The binder, an antibody Fv, covers a patch of helices, strands and loops on an SMI1/KNR4 family protein from Micrococcales. This surface is rich in acidic side chains, with basic and aromatic ones among them. All structures and binding effects here are computed, not measured in a laboratory.

Target: MTQRPALPELYERMVEAELTEIHPWALLLGDKWEHRATHIEEVFPGWEIVPFARRTDNDDVACWDGHRVVLIDDYDLMRDNGVVRRHVMREYPSMDEWLHTAVQDFIEFGPL

Starting design: VH: EVQLVESGGGLVQPGGSLRLSCAASGFDVGGSHMNWVRQAPGKGLEWVSYIDSDGDEIYYADSVKGRFTISRDNAKNSLYLQMNSLRAEDTAVYYCARHGKVSSDGKSFLRIAYWGQGTLVTVSS VL: DIVMTQSPLSLPVTPGEPASISCRSSQSVIWRSGYNYLDWYLQKPGQSPQLLIYLASNRYSGVPDRFSGSGSGTDFTLKISRVEAEDVGVYYCMQALRLYTFGQGTRLEIK

Computed backbone of the complex, before any changes:
């Protein structure tokens, strides 16, 4: 059994307000969170990151590491000498900064 | 090394059914965006069907809607195409294809990048 | 439905000479962000298709720099600066804005 670790207050406010999709981003809630968190631990054992959103058109996963948001891909792995690398594709200094980008992604890539 | 190997093609009469399989290695099907694309003999490429990484979004070409069903089995790392009510115009080589992640201007995109060798389906009386 | 039209349908080329293939879409393939959802594929004789160019102008990994893509909106061009014998095959453009639609193909041949 897994229990989601604490995320910044902004995230909880988004969930409370039912702001759970900013296409192409979707929050990882319930079973989708459990599935993703389990997979991330399998692929990146011991990496203390908490997935919280997935970009549905490219499979970027936004994770909170306690200090910042990191974007990862847990299915298109990079390896160093056969060992899976903890590759961070992009980072944001706060969840606020990630949210600004998520809104911009909606403007640029959202539904017609 | 990403590999896709299609199987299950063959000769079938109009109105019949076939199930195509695509065995994947070097990546997990369950986290991938997958397609079927076909090519009638001597003709061009035609997209057939798509399934997203979660299975939440599934799309079909109009020419196959209601007759074909895309699915996958993550435990077997395989993609499937169930083809029912087959018609002569469904005769083609069927390719299994995977999206790969590419970048432009520092942003990530998914493009159809990996293809299997294809399996031939012939619908003929 | 977005219709993709290629020209020419057959393209004989002398080795070492340039080649140019046109692709036109019936509707703009630009999303709001300005990205052109237009990709190019090559199918060599007896082989599966391979991705050459994505988003109009980006070369896919391993594609030689003699291949280049250009264009925007509805008009796109694939250029080969110096055709080599290994470049023979059928070239397809594909729109990826609304599902996927391929052009009818351009057969490149050495003459």
């Amino acid at each position: 059994m897994t229990q989601r670790p604490a995320l910044p207050e902004l995230y909880e406010r988004m969930v409370e307000a039912e702001l759970t999709e900013i296409h192409p981003w979707a929050l990882l809630l319930g079973d989708k969170w459990e599935h993703r968190a389990t997979h991330i631990e399998e692929v990146f054992p011991g990496w203390e990151i908490v997935p919280f959103a997935r970009r549905t058109d490219n499979d970027d996963v936004a994770c909170w590491d306690g200090h910042r948001v990191v974007l990862i891909d847990d299915y298109d792995l990079m390896r160093d000498n056969g060992v899976v690398r903890r590759h961070v594709m992009r980072e944001y200094p706060s969840m606020d900064e990630w949210l600004h980008t998520a809104v911009q992604d909606f403007i640029e890539f959202g539904p017609l | 090394e990403v590999q896709l190997v299609e199987s299950g093609g063959g000769l079938v009469q109009p109105g019949g059914s076939l199930r195509l399989s695509c065995a994947a290695s070097g990546f997990d099907v369950g986290g991938s965006h997958m397609n079927w694309v076909r090519q009638a003999p001597g003709k061009g490429l035609e997209w057939v069907s798509y399934i997203d990484s979660d299975g939440d979004e599934i799309y079909y070409a109009d020419s196959v809607k209601g007759r074909f069903t895309i699915s996958r089995d993550n435990a077997k790392n395989s993609l499937y195409l169930q083809m029912n009510s087959l018609r002569a115009e469904d005769t083609a080589v069927y390719y299994c294809a995977r999206h790969g992640k590419v970048s432009s201007d520092g942003k990530s995109f998914l493009r159809i990048a990996y293809w299997g060798q294809g399996t031939l389906v012939t619908v003929s009386s | 439905d977005i219709v993709m039209t290629q020209s020419p349908l057959s393209l004989p080329v002398t080795p070492g000479e340039p080649a140019s293939i046109s692709c036109r879409s019936s509707q703009s393939v630009i999303w709001r962000s300005g990205y052109n959802y237009l990709d190019w594929y090559l199918q060599k004789p007896g082989q599966s298709p391979q991705l050459l160019i994505y988003l109009a102008s980006n070369r896919y990994s391993g594609v030689p720099d003699r291949f280049s893509g250009s264009g925007s909106g509805t008009d796109f061009t694939l250029k080969i600066s110096r055709v080599e014998a290994e470049d023979v095959g059928v070239y397809y453009c594909m729109q990826a804005l609304r599902l996927y639609t391929f052009g009818q193909g351009t057969r490149l041949e050495i003459k």

Numbering runs sequentially along each chain rather than following an antibody scheme. Each design is made from, and compared with, the reference: the best design so far.

## Design 1

In predicted binding, is light-chain S33I an improvement or a regression?

Result: Neither; it performs on par. Serine rests against target E108, while isoleucine only grazes it. The added hydrophobic bulk apparently finds nothing useful to cover.

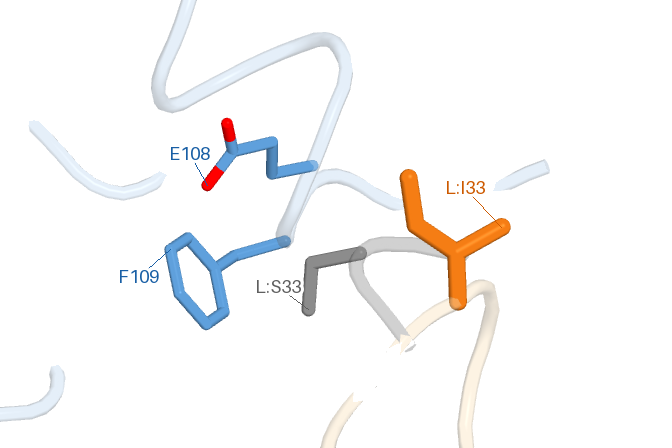
Light-chain S33I near target E108 and F109, with the old side chain gray, the new one orange and target residues blue. Throughout, dashed lines are the polar contacts of just the one model drawn; a bond that most other predictions lack is treated as absent in the text.

## Design 2

What is the verdict on heavy-chain S53G/L110T with light-chain Y35W?

Result: Predicted to be detrimental. Glycine lacks the hydroxyl of heavy-chain S53, and the hydrogen bonds to target R54 and D59 disappear. The smaller T110 keeps target N58 but loses D57. Light-chain W35 still meets target F109 and adds a hydrogen bond to E108. The losses may outweigh that bond, though no change is tested alone.

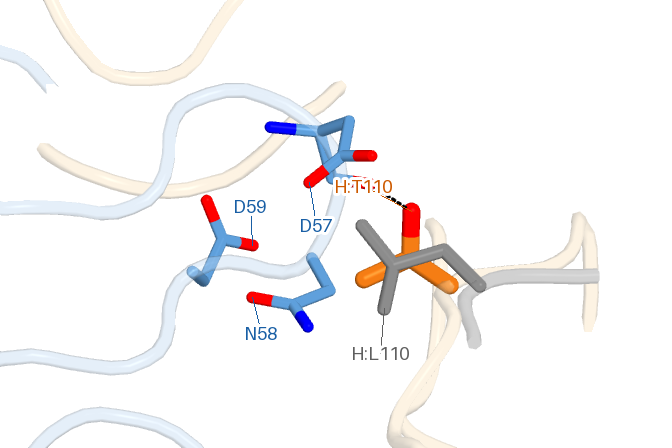
Heavy-chain L110T near target D57, N58 and D59.

## Design 3

Would light-chain Y35K be a gain or a loss for binding?

Result: A predicted loss. Tyrosine lies against target F109; with lysine, the binder cannot be placed reliably. A flexible, charged side chain is probably a poor partner for that nonpolar ring.

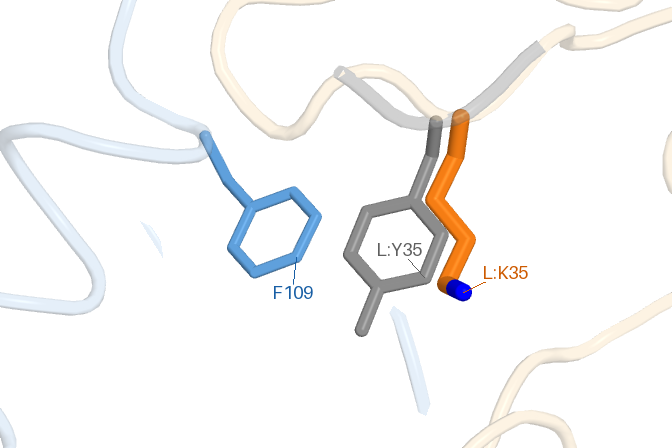
Light-chain Y35K beside target F109.

## Design 4

Which label fits heavy-chain G31Q: beneficial, detrimental or neutral?

Result: Beneficial, by a large predicted margin. Glycine only brushes target D59 and Y75, whereas glutamine reaches H39 on a target helix. Heavy-chain D28 loses target Y75, but heavy-chain H33 gains side-chain contact and a backbone hydrogen bond with it, and heavy-chain D54 adds a salt bridge to target K32. A side chain here seems to help seat the surrounding loops. This design becomes the reference.

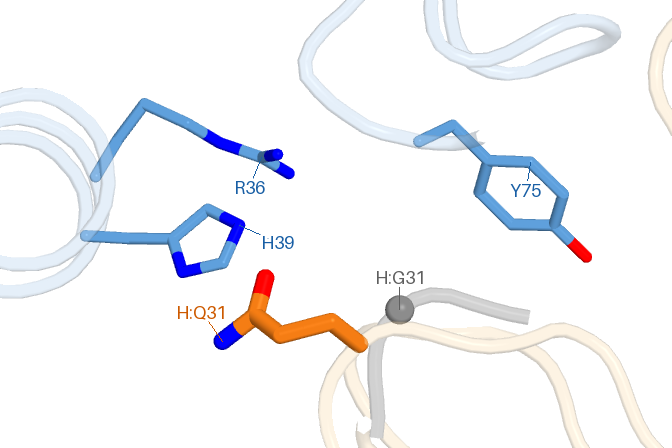
Heavy-chain G31Q near target R36, H39 and Y75.

## Design 5

Does heavy-chain S32I/H33A/G100Y improve or weaken predicted binding?

Result: It weakens it greatly, and the modelled placement is uncertain. In the reference, H33 engages target D59 and Y75, S32 skims target Y75, and G100 skims target Y75 and D76. Removing the histidine ring while enlarging two small residues could both strip contacts and crowd the site.

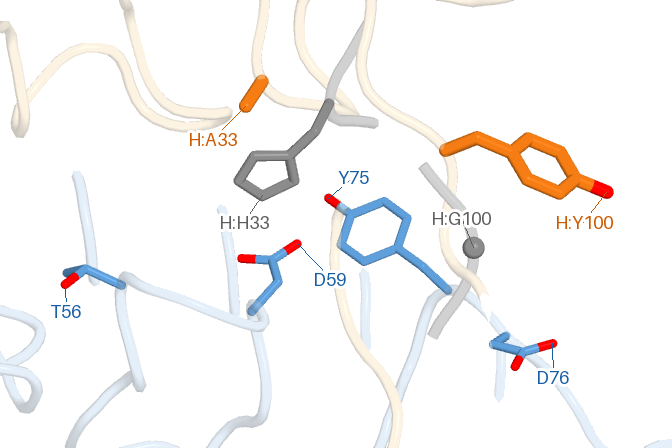
Heavy-chain H33A/G100Y near target T56, D59, Y75 and D76.

## Design 6

How does heavy-chain S32R fare?

Result: It is strongly detrimental to predicted binding. Where serine just reaches target Y75, arginine leans on it and forms salt bridges with target D59, D73 and D76. However, heavy-chain Q31 shifts from target H39 to Y75, and heavy-chain H33 gives up Y75 for the target T56 backbone. The larger residue appears to displace its neighbours at a cost the salt bridges cannot repay.

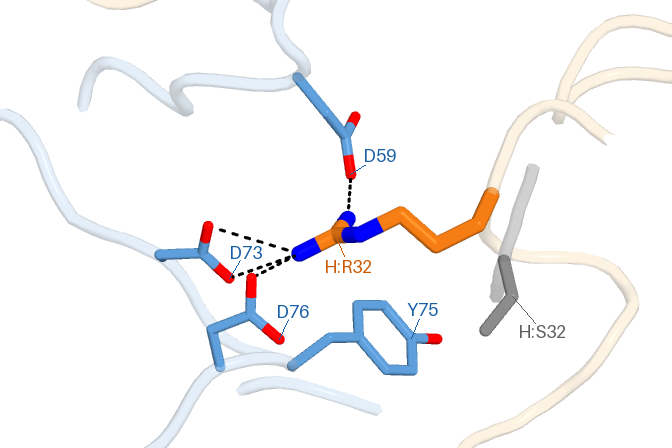
Heavy-chain S32R among target D59, D73, Y75 and D76.

## Design 7

Would heavy-chain D28P with light-chain Y35I be a gain or a loss?

Result: Neither one, as modelled. Heavy-chain position 28 only grazes target H39 either way. Isoleucine keeps the tyrosine's contact with target F109, although light-chain S33 loses that ring and its backbone hydrogen bond to target E108. This suggests that light-chain position 35 needs nonpolar surface more than aromaticity.

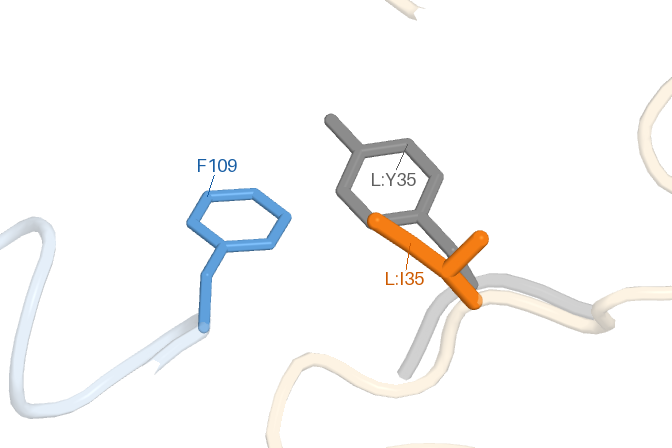
Light-chain Y35I beside target F109.

## Design 8

Is heavy-chain Q31Y/G55R/D56E beneficial, detrimental or neutral?

Result: Beneficial in the prediction. Tyrosine keeps glutamine's contact with target H39, lies against H35 and hydrogen-bonds to its backbone. Heavy-chain G30 and S53 gain backbone hydrogen bonds to target H35, and heavy-chain S32 settles against target Y75. Position 55 has no lasting target contact before or after. E56 retains the salt bridge to target K32 but approaches the like-charged target E21. A broad ring plausibly suits the two histidines, though its effect is not isolated. All three changes enter the reference.

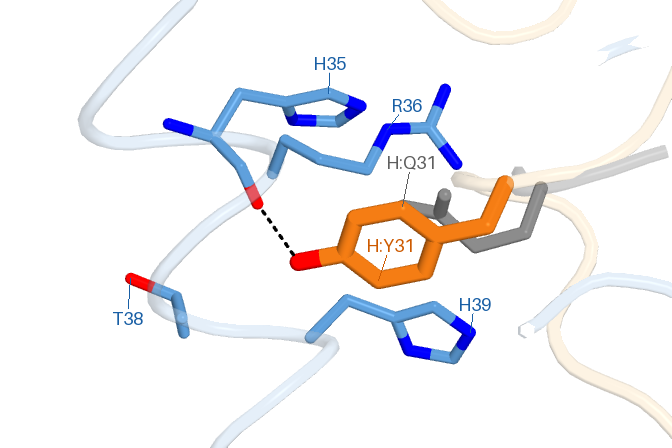
Heavy-chain Q31Y near target H35, R36, T38 and H39.

## Design 9

For predicted binding, is heavy-chain D105R a step forward or back?

Result: Neither; it matches the reference. Neither aspartate nor arginine holds a contact with the target, which likely explains why reversing the charge matters so little.

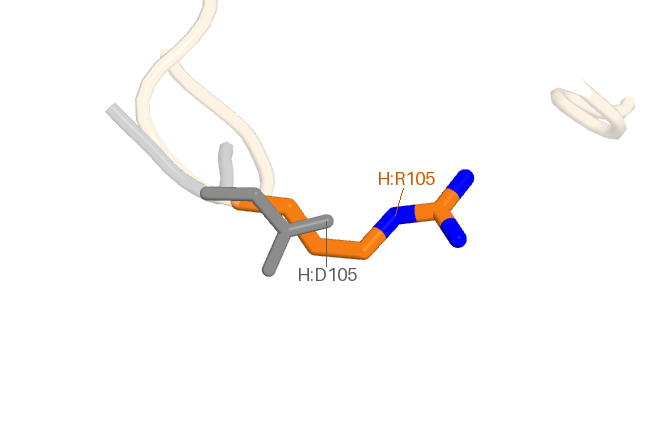
Heavy-chain D105R, with no target residue close enough to draw.

## Design 10

What is the verdict on heavy-chain S53Q/K101Y?

Result: Strongly detrimental as computed, with no dependable binding geometry. In the reference, K101 forms salt bridges with target D60 and D73, hydrogen-bonds to the N58 backbone and contacts Y75 and D76. Tyrosine cannot supply its charge. S53 hydrogen-bonds to target H35, R36, R54 and D59, a network the longer glutamine may not fit. Either change could be responsible.

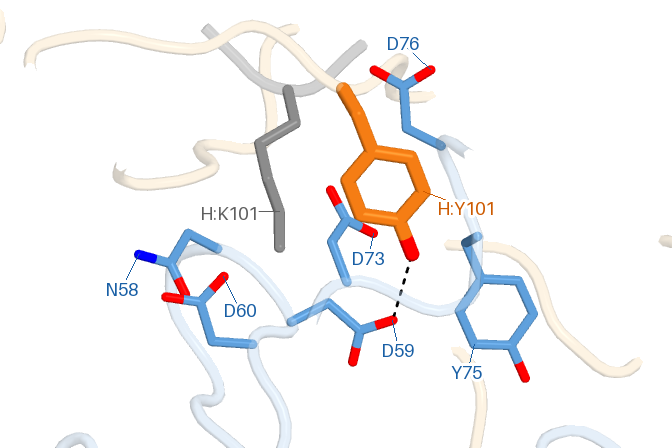
Heavy-chain K101Y near target N58, D60, D73 and D76.

## Design 11

Would heavy-chain D52I/H99A be a gain or a loss?

Result: A large predicted loss. Isoleucine drops the salt bridge from D52 to target R54, while alanine preserves position 99's backbone hydrogen bond to target Y75. Heavy-chain H33 also loses target D59, and heavy-chain S53 its bond to target H35. The missing charge is a likely cause, but H99A may contribute.

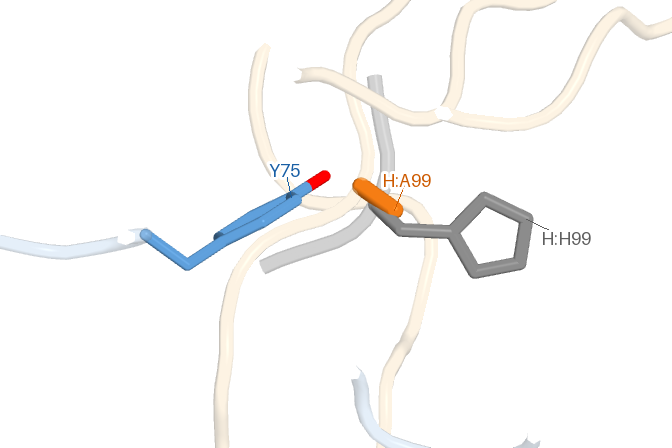
Heavy-chain H99A beside target Y75.

## Design 12

Which label suits heavy-chain H33K/E56D: beneficial, detrimental or neutral?

Result: Predicted to be beneficial. Lysine turns histidine's hydrogen bond with target D59 into a salt bridge, adds a hydrogen bond to the target T56 backbone and keeps the backbone bond to Y75. The shorter D56 still pairs with target K32 and avoids E21. Better charge pairing apparently outweighs the costs: K33 lies near the like-charged target R54, heavy-chain S53 loses target R36 and R54, and heavy-chain K101 loses target Y75. The pair shares the credit and enters the reference.

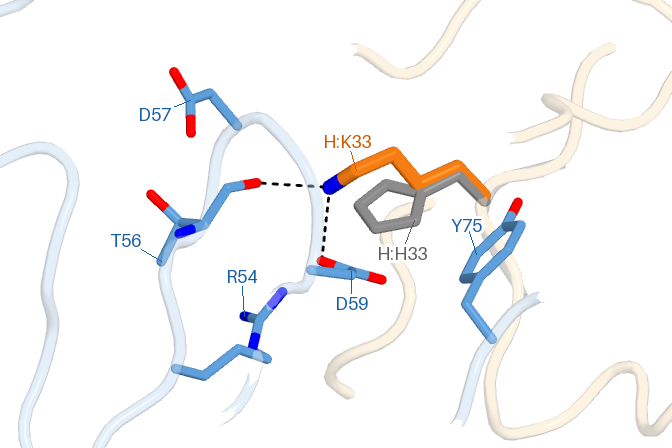
Heavy-chain H33K near target R54, T56, D59 and Y75.

## Design 13

Is heavy-chain S32N/S53D/F109W an improvement or a regression?

Result: A large predicted regression, with the new contacts unresolved. In the reference, S32 rests against target Y75, S53 hydrogen-bonds to target D59, and heavy-chain F109 meets the target's own F109. Aspartate could repel target D59, and asparagine and tryptophan may be too large.

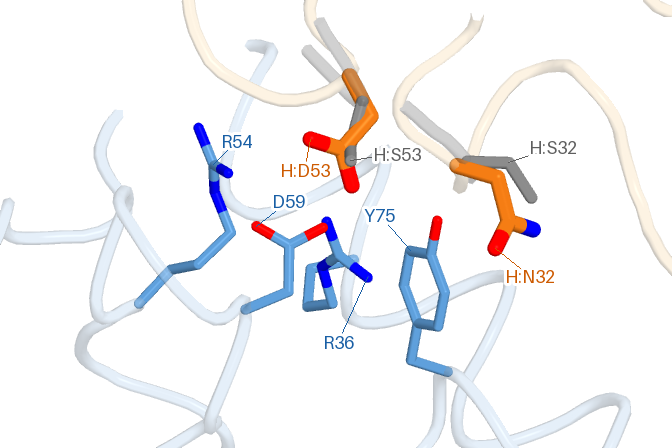
Heavy-chain S32N/S53D, laid onto the earlier design's pose, near target R36, R54, D59 and Y75.

## Design 14

How does heavy-chain Y31R/S32Y/S108A fare?

Result: It is very detrimental to predicted binding, and its placement is doubtful. The changes remove the ring covering target H35 and H39, add bulk beside target Y75, and delete a hydroxyl from S108, which contacts target N58 and bonds to it through the backbone. Crowding at position 32 would fit design 6, but the changes cannot be separated.

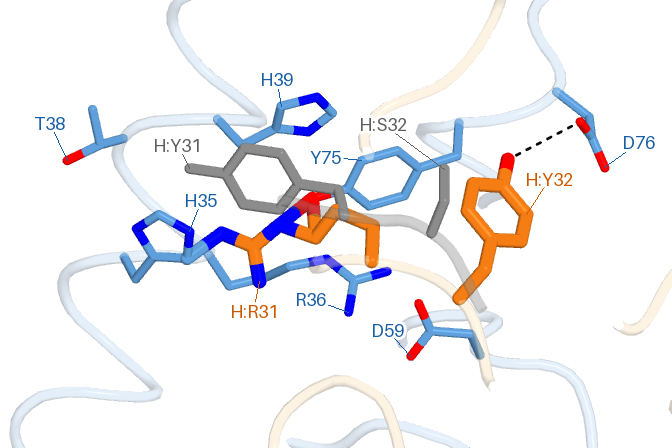
Heavy-chain Y31R/S32Y near target H35, H39, D59 and Y75.

## Design 15

Would heavy-chain D56E/F109W be a gain or a loss?

Result: A large loss, as modelled. Glutamate only skims target K32, losing aspartate's salt bridge, while tryptophan meets target F109 as phenylalanine does. Heavy-chain G30 and S53 lose their hydrogen bonds to target H35 and D59, respectively. Since E56 is tolerated in design 8, the bulkier ring may be shifting the binder, but this remains untested alone.

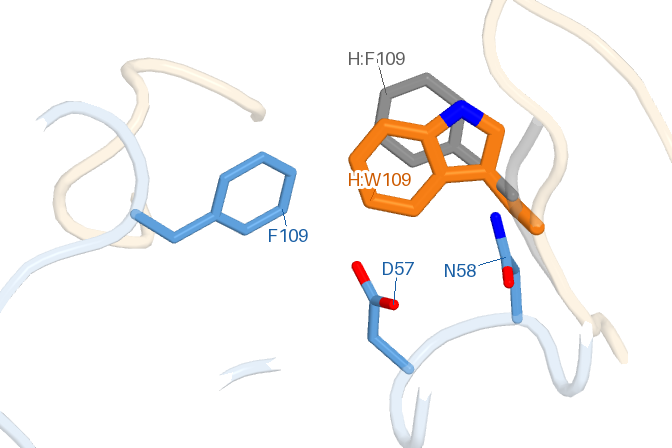
Heavy-chain F109W near target D57, N58 and F109.

## What the target wants

Design 12 is the best overall, with a confidently modelled interface and far better predicted binding than the start. It carries heavy-chain G31Y/H33K/G55R.

Final design: VH: EVQLVESGGGLVQPGGSLRLSCAASGFDVGYSKMNWVRQAPGKGLEWVSYIDSDRDEIYYADSVKGRFTISRDNAKNSLYLQMNSLRAEDTAVYYCARHGKVSSDGKSFLRIAYWGQGTLVTVSS VL: DIVMTQSPLSLPVTPGEPASISCRSSQSVIWRSGYNYLDWYLQKPGQSPQLLIYLASNRYSGVPDRFSGSGSGTDFTLKISRVEAEDVGVYYCMQALRLYTFGQGTRLEIK

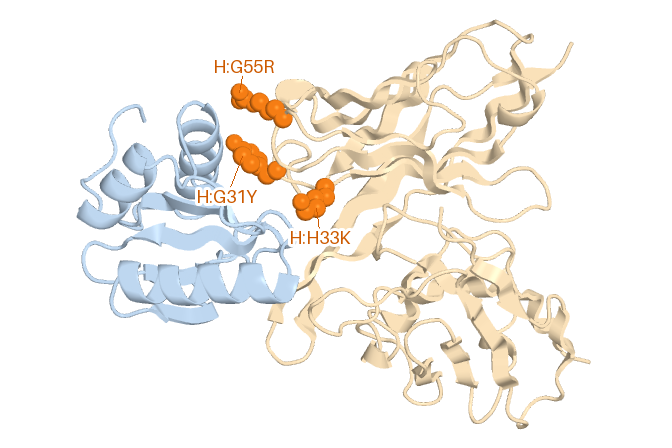
The final complex, with the target pale blue, the binder pale orange and side chains that differ from the start as orange spheres.

The predictions favor matching charges locally. Heavy-chain K33, R98 and K101 pair with target D59, D60, D73 and D76, while acidic heavy-chain D52, D54 and D56 meet target R54 and K32. They also favor a substantial side chain at heavy-chain position 31, with tyrosine covering target H35 and H39 in the best design. Target F109 suits nonpolar partners: heavy-chain F109, light-chain W31, and tyrosine or isoleucine at light-chain position 35. Light-chain position 33 and heavy-chain position 105 tolerate the changes tried.

The predictions argue against arginine at heavy-chain position 32 and lysine at light-chain position 35. Mostly on evidence from combined changes, they also favor keeping small serines at heavy-chain positions 32 and 53, preserving the charges of heavy-chain D52 and K101, and avoiding tryptophan at heavy-chain position 109.